Student: The target is the PrcB C-terminal domain-containing protein from Tenacibaculum.

Target sequence: MSQSSQINFIDLYQGSLHGAGEEGLAEGTLVIKSATDWESFLNKINSVNNISGQFNSIIDFSKNYVIVAVDSVRSTSGFSIKLTKAQDEKDKLIINVTNKGPKPTDMVAMALMQPIDIIVINKTNKKIIFVTK

Starting nanobody, numbered sequentially: QVQLQESGGGLVQPGGSLRLSCAASGDISGLLEVGWYRQSPGKQRELVATIFDSGEALHVYSVKGRFTISRENAKNAWYLQMNSLKPEDTGVYYCHALFEGDRESWGQGTQVTVSS

In silico complex, binder last:
Amino acid sequence: MSQSSQINFIDLYQGSLHGAGEEGLAEGTLVIKSATDWESFLNKINSVNNISGQFNSIIDFSKNYVIVAVDSVRSTSGFSIKLTKAQDEKDKLIINVTNKGPKPTDMVAMALMQPIDIIVINKTNKKIIFVTK
Amino acid sequence: QVQLQESGGGLVQPGGSLRLSCAASGDISGLLEVGWYRQSPGKQRELVATIFDSGEALHVYSVKGRFTISRENAKNAWYLQMNSLKPEDTGVYYCHALFEGDRESWGQGTQVTVSS
């Protein structure tokens, strides 16, 4: 049975965590493949502020995975992190992780925040590879 | 009409500090925000920091951690605390107030010079 079908990205949530790192999320990427792991992740992001109330957190893991990118804790507003599809090949999916920060001329708030991006993809046997941009 | 008067500029060495003050006279009903702009030699006037009537403040990223805008409670006065000053901070600093209905007021400016 072929695993070459196109992988669709569905944006779930892009924003920032405001607990100054108290949510306990390390900088990096996650591939969440089960409801159990998803509930554990949700408990972390909701541990300081209600984050999952901003999106539909009901995910069918028989058909989907969740991909998460987490930035470091930043000292100002104006940072973001974004997951985008770079290449969708027969046996691998390459995902770009793009960090953006303020230009010297941007107006920013002096606040601690941790950028995060959450997407949903089709369940797949493809090797998932992250490339930082 | 609201009139703005700046003070606190001067000559300092790199790494030094200055505190700019802006005082408003008149009725500030409808005030939305007060900001500090600077005009460096050969450049256009640029926003450095602003504080909304709510107390929320924004700063241009290039001054992050060095400049702080604030408002004096119970007075119509605003400040720009400038620490760790660099030669590129040299310029004329202007206080600006924005009101409902697109009314605005500017001060006459105060010179800040950072030179070794």
């Amino acid at each position: 049975m072929s695993q070459s079908s196109q992988i669709n990205f569905i944006d779930l949530y892009q924003g920032s965590l405001h607990g100054a790192g108290e949510e306990g999320l390390a900088e990096g990427t996650l591939v969440i493949k089960s409801a159990t792991d998803w509930e554990s992740f949700l408990n972390k992001i909701n541990s300081v502020n209600n984050i999952s109330g901003q999106f539909n957190s009901i995910i069918d893991f028989s058909k989907n995975y969740v991909i998460v990118a987490v930035d470091s804790v930043r000292s100002t507003s104006g940072f973001s992190i974004k997951l985008t599809k770079a290449q969708d090949e027969k046996d691998k999916l390459i995902i770009n992780v793009t960090n953006k920060g303020p230009k010297p001329t941007d107006m920013v708030a002096m606040a601690l925040m941790q950028p995060i991006d959450i997407i949903v993809i089709n369940k797949t046997n493809k090797k998932i590879i992250f490339v930082t941009k | 009409q609201v009139q703005l008067q700046e003070s606190g500029g001067g000559l300092v060495q790199p790494g030094g500090s200055l505190r700019l003050s802006c005082a408003a006279s008149g009725d500030i009903s409808g005030l939305l925000e007060v900001g500090w702009y600077r005009q460096s030699p050969g450049k256009q006037r640029e926003l450095v920091a602003t504080i909304f009537d709510s107390g929320e403040a924004l700063h241009v990223y290039s001054v992050k951690g060095r400049f702080t805008i604030s408002r004096e409670n119970a007075k119509n006065a605003w400040y720009l605390q400038m620490n760790s000053l660099k030669p590129e901070d040299t310029g004329v600093y202007y206080c600006h107030a924005l009101f409902e209905g697109d009314r605005e007021s500017w001060g006459q400016g105060t010179q800040v010079t950072v030179s070794s």

Tutor: All structures and binding outcomes here are computed predictions, with no measurements behind them.

Student: What does the nanobody mutation A57D do?

Tutor: It is expected to reduce affinity sharply. A57, in CDR2, only grazes the target's V108 and A109, and with aspartate there is no reliable binding pose. A charge may be costly beside these nonpolar residues. The starting design remains the parent.

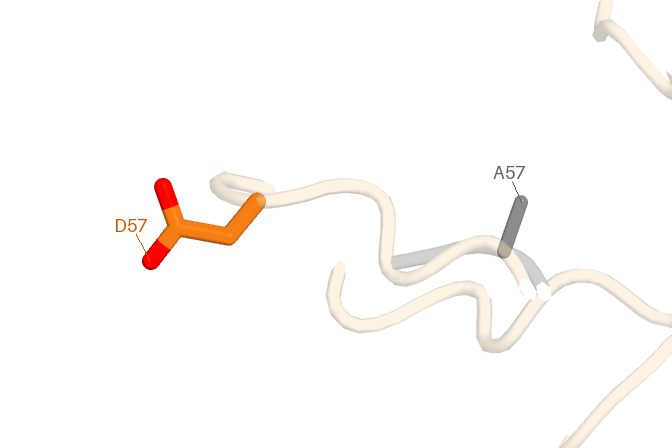
A57D on the parent's pose, with the old side chain gray and the new one orange; target residues, blue in these close-ups, are too distant to appear. Dashes in these pictures mark polar contacts in a single prediction; the description keeps to bonds found in a majority of the models.

Student: What about A57P, L58D and H59Q together?

Tutor: Predicted binding is far weaker. In the parent's CDR2, L58 rests against the target's M107, V108 and A109, while H59 forms a backbone hydrogen bond with V108. The variant has no dependable pose. Aspartate replaces a greasy contact with a charge, and proline restricts the backbone, but their effects cannot be separated.

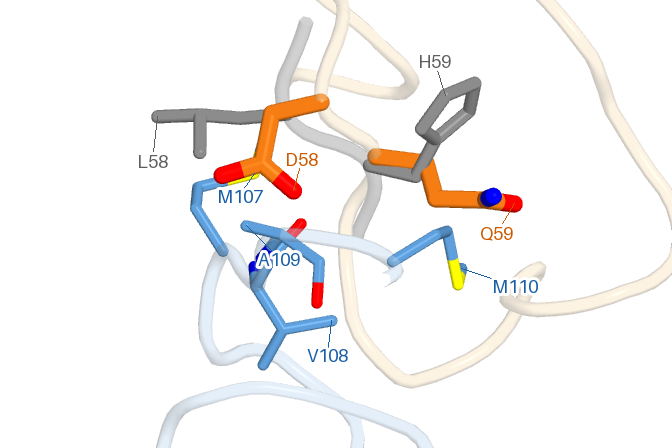
L58D and H59Q on the parent's pose, beside target residues M107 to M110.

Student: And T50I, A57P and L58I?

Tutor: This step is predicted to be strongly deleterious. T50, also in CDR2, has no consistent target contact, so suspicion falls more on the other mutations, which sit by the target's strand. The complex is too uncertain to say more.

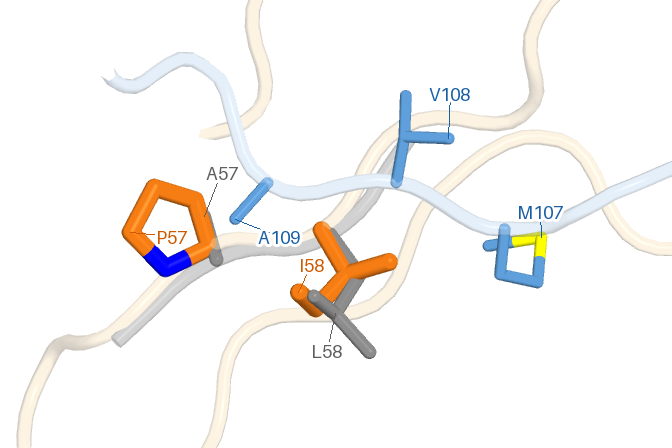
L58I and A57P on the parent's pose, near target M107, V108 and A109.

Student: What happens with L58I alone?

Tutor: It is predicted to bind much more weakly. Isoleucine is as large and nonpolar as leucine, yet no convincing pose remains. It branches closer to the backbone, so the fit against M107, V108 and A109 probably depends on shape.

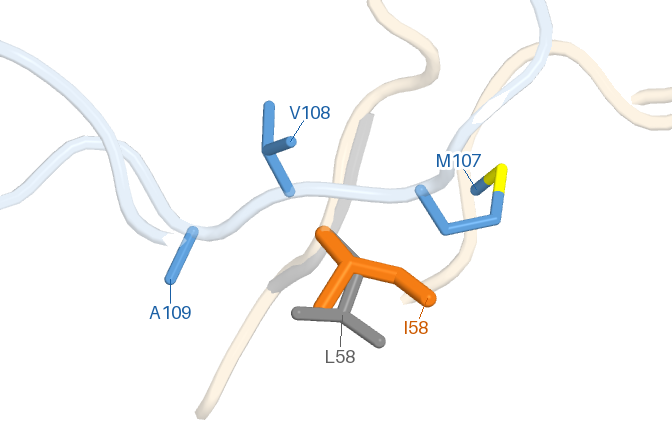
L58I on the parent's pose, with target M107, V108 and A109.

Student: How do A57V, L58F and H59Y fare?

Tutor: They are far inferior by the score. Each side chain grows, and the model cannot place the nanobody reliably. Phenylalanine may not fit where leucine meets the strand, though this step isolates no single mutation.

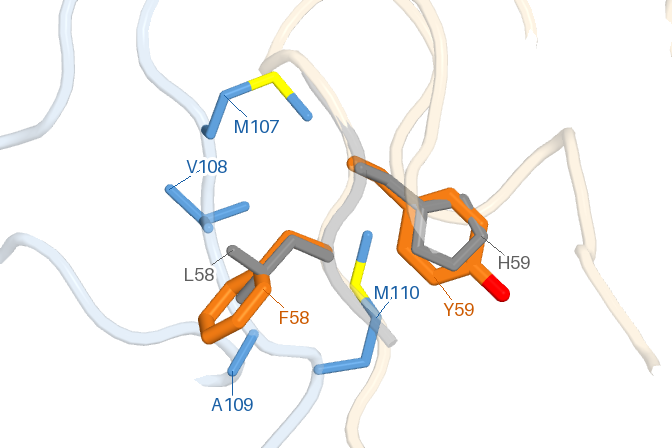
L58F and H59Y on the parent's pose, alongside target M107 to M110.

Student: Suppose the mutations are T50A, A57L and L58I.

Tutor: Predicted binding is again much weaker, with no settled pose. L58I does that by itself, so we learn little about the other two, except that they do not rescue it.

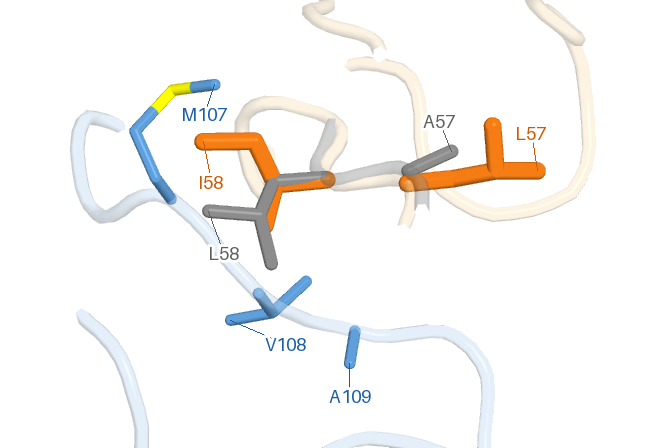
L58I and A57L on the parent's pose, next to target M107, V108 and A109.

Student: What does L58T do?

Tutor: It is expected to reduce affinity greatly, and the pose becomes uncertain. Threonine is shorter and more polar than leucine, so it probably covers M107, V108 and A109 poorly.

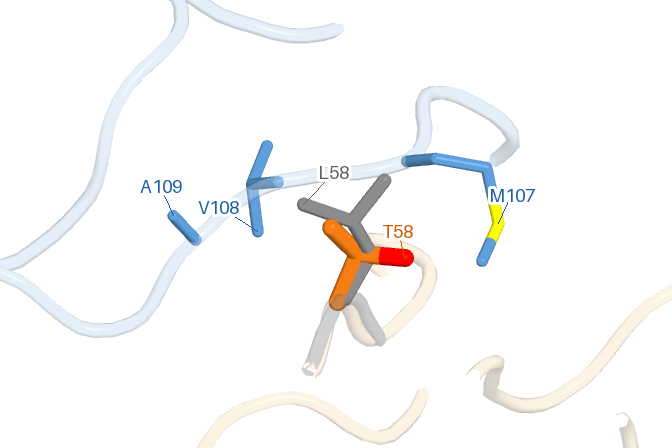
L58T on the parent's pose, facing target M107, V108 and A109.

Student: And L58G?

Tutor: That is predicted to be severely deleterious. Glycine removes the side chain that meets the strand and makes the backbone more flexible. Either could explain why no trustworthy pose emerges.

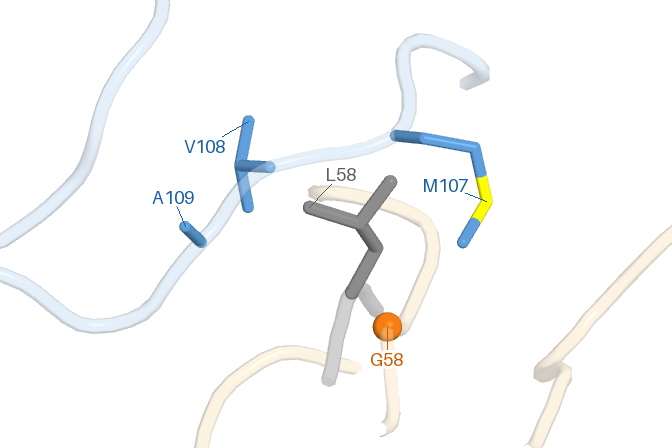
L58G, shown with target M107, V108 and A109.

Student: What comes of E56M?

Tutor: Predicted binding is stronger. Neither glutamate nor methionine at this CDR2 position touches the target consistently, so contacts do not explain the gain. Removing a charge near a nonpolar surface might help. The E56M design becomes the parent.

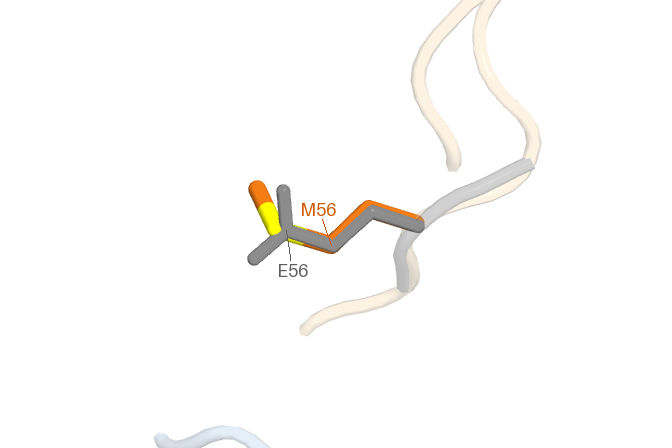
E56M, with no target residue near enough to draw.

Student: How does L58Y do on that parent?

Tutor: It is predicted to bind far more weakly, without a credible pose. Tyrosine's bulky ring may not fit leucine's place against M107, V108 and A109. Smaller, larger and differently branched replacements all point to a need for leucine's particular shape.

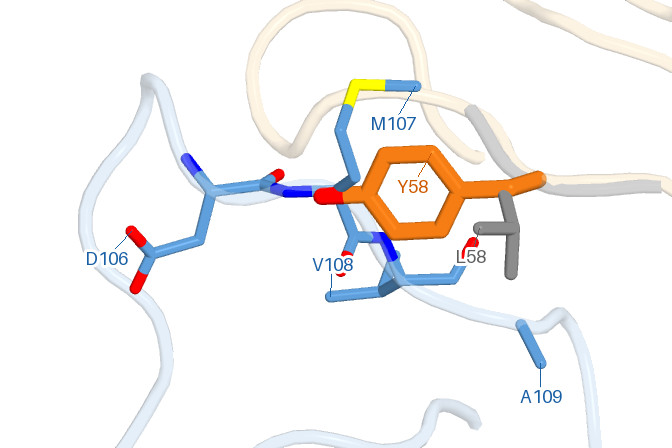
L58Y on the parent's pose, near target D106 to A109.

Student: What about T50W, L58F and H59K?

Tutor: The combination is expected to reduce affinity steeply. T50 just brushes M107 in this parent, so tryptophan could crowd it, while lysine adds a charge at the position bonded to V108. L58 is replaced too, and with no reliable pose the cause stays open.

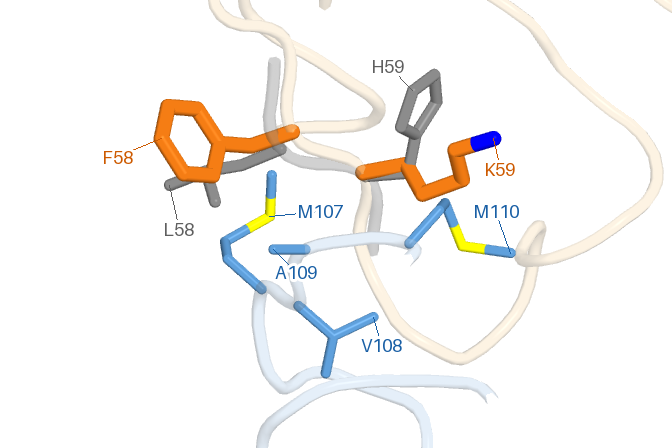
L58F and H59K on the parent's pose, by target M107 to M110.

Student: And D53N, A57V and H59I?

Tutor: These are predicted to be beneficial. Where A57 only grazed the strand, V57 forms a backbone hydrogen bond with the target's M110 and lies against that residue. I59 keeps the backbone bond to V108 and also contacts M110. Valine and isoleucine favor extended backbones and suit a methionine neighbor, which may explain the gain. Position 53 in CDR2 has no consistent contact before or after, and L58 now touches only A109, losing M107 and V108. No mutation earns the credit alone, and all three enter the parent.

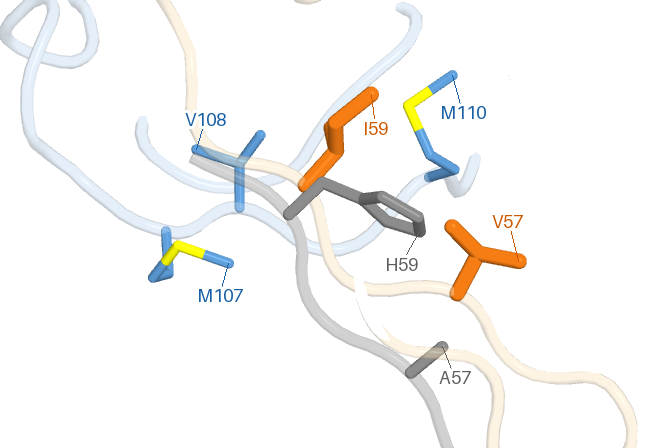
H59I and A57V, with target M107, V108 and M110.

Student: What do L32E, F52L and E100P do?

Tutor: They are expected to enhance affinity. These positions, in CDR1, CDR2 and CDR3 respectively, make no lasting target contact in either design. However, the nanobody's M56 now settles against the target's A109 and A111. The effect may be indirect, perhaps through loop shape, and cannot be assigned to one mutation. All three are carried forward.

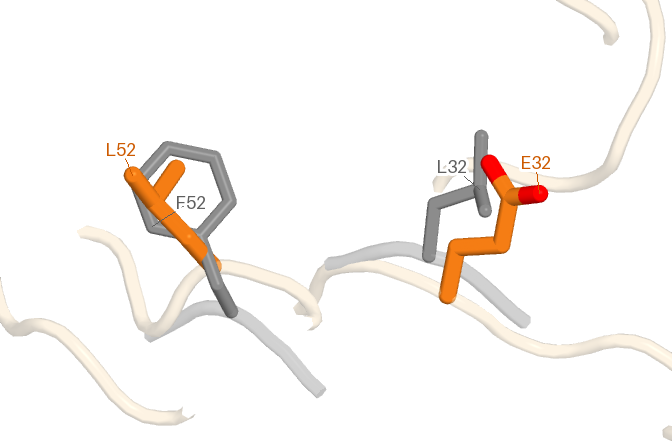
L32E and F52L, with no target residue close enough to show.

Student: How about V57L, L58S and I59P?

Tutor: Predicted binding is far weaker, with no dependable pose. The parent's V57 and I59 hydrogen-bond to the target's backbone and contact M110, while L58 touches A109. Proline lacks a backbone NH and could disrupt that pairing, and serine gives up leucine's nonpolar surface. The parent stays.

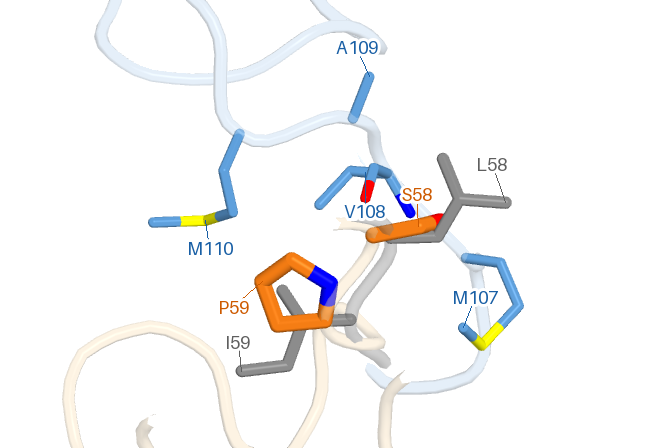
I59P and L58S on the parent's pose, beside target M107 to M110.

Student: And V57D, L58I and I59D?

Tutor: This variant is predicted to bind much more weakly and cannot be placed reliably. Aspartates replace the nonpolar side chains against M110, which is probably unfavorable. Still, A57D and L58I were each deleterious alone in earlier predictions, so I59D cannot be judged separately.

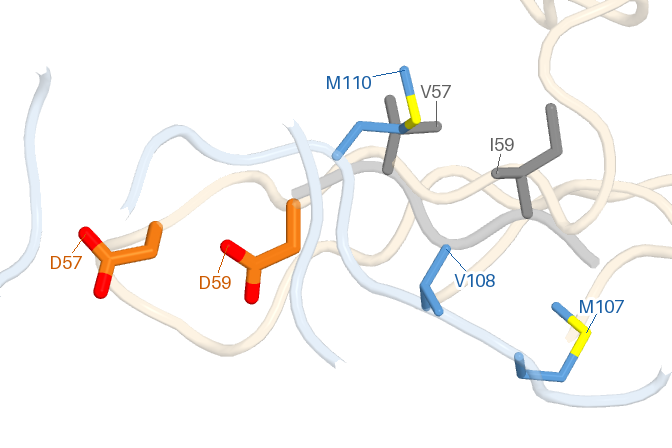
I59D and V57D on the parent's pose, with target M107, V108 and M110.

Student: Which design is best overall?

Tutor: The one carrying L32E, F52L, D53N, E56M, A57V, H59I and E100P. Its predicted binding is far stronger than the starting design's, and its interface is modelled with confidence.

Final sequence: QVQLQESGGGLVQPGGSLRLSCAASGDISGLEEVGWYRQSPGKQRELVATILNSGMVLIVYSVKGRFTISRENAKNAWYLQMNSLKPEDTGVYYCHALFPGDRESWGQGTQVTVSS

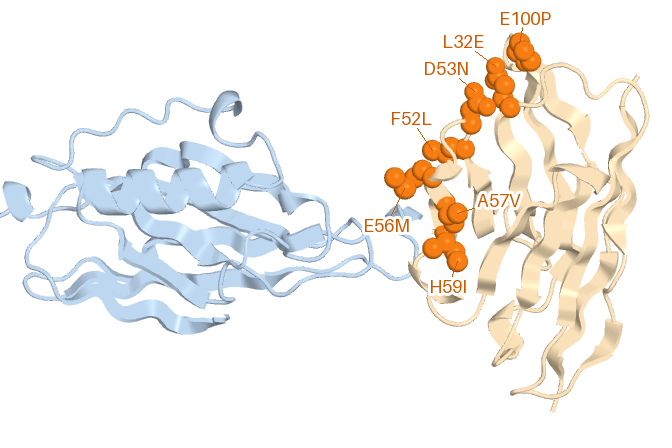
The final complex, with the target pale blue, the nanobody pale orange and side chains that differ from the start as orange spheres.

Student: What does this target want from a binder?

Tutor: The predictions favor a CDR2 that runs alongside the target's strand, with backbone hydrogen bonds from position 57 to M110 and from 59 to V108. They favor nonpolar side chains there: valine and isoleucine against M110, leucine at 58 against A109, and methionine at 56 against A109 and A111.

The nanobody's framework supplies the rest, though no step varies these residues. Nonpolar L47 and V60 meet M107, and V60 also touches T105. Aromatic Y61 lies against P102, K103, P104 and V108. The backbones of Y61 and S62 bond to D106 and P104 respectively, and K64 hydrogen-bonds to S75 while contacting T76 and M110.

Above all, the predictions argue against replacing L58, even with isoleucine. They also disfavor aspartate at 57 and, less certainly because these appear only in combinations, proline at 57 or 59 and charge at 59.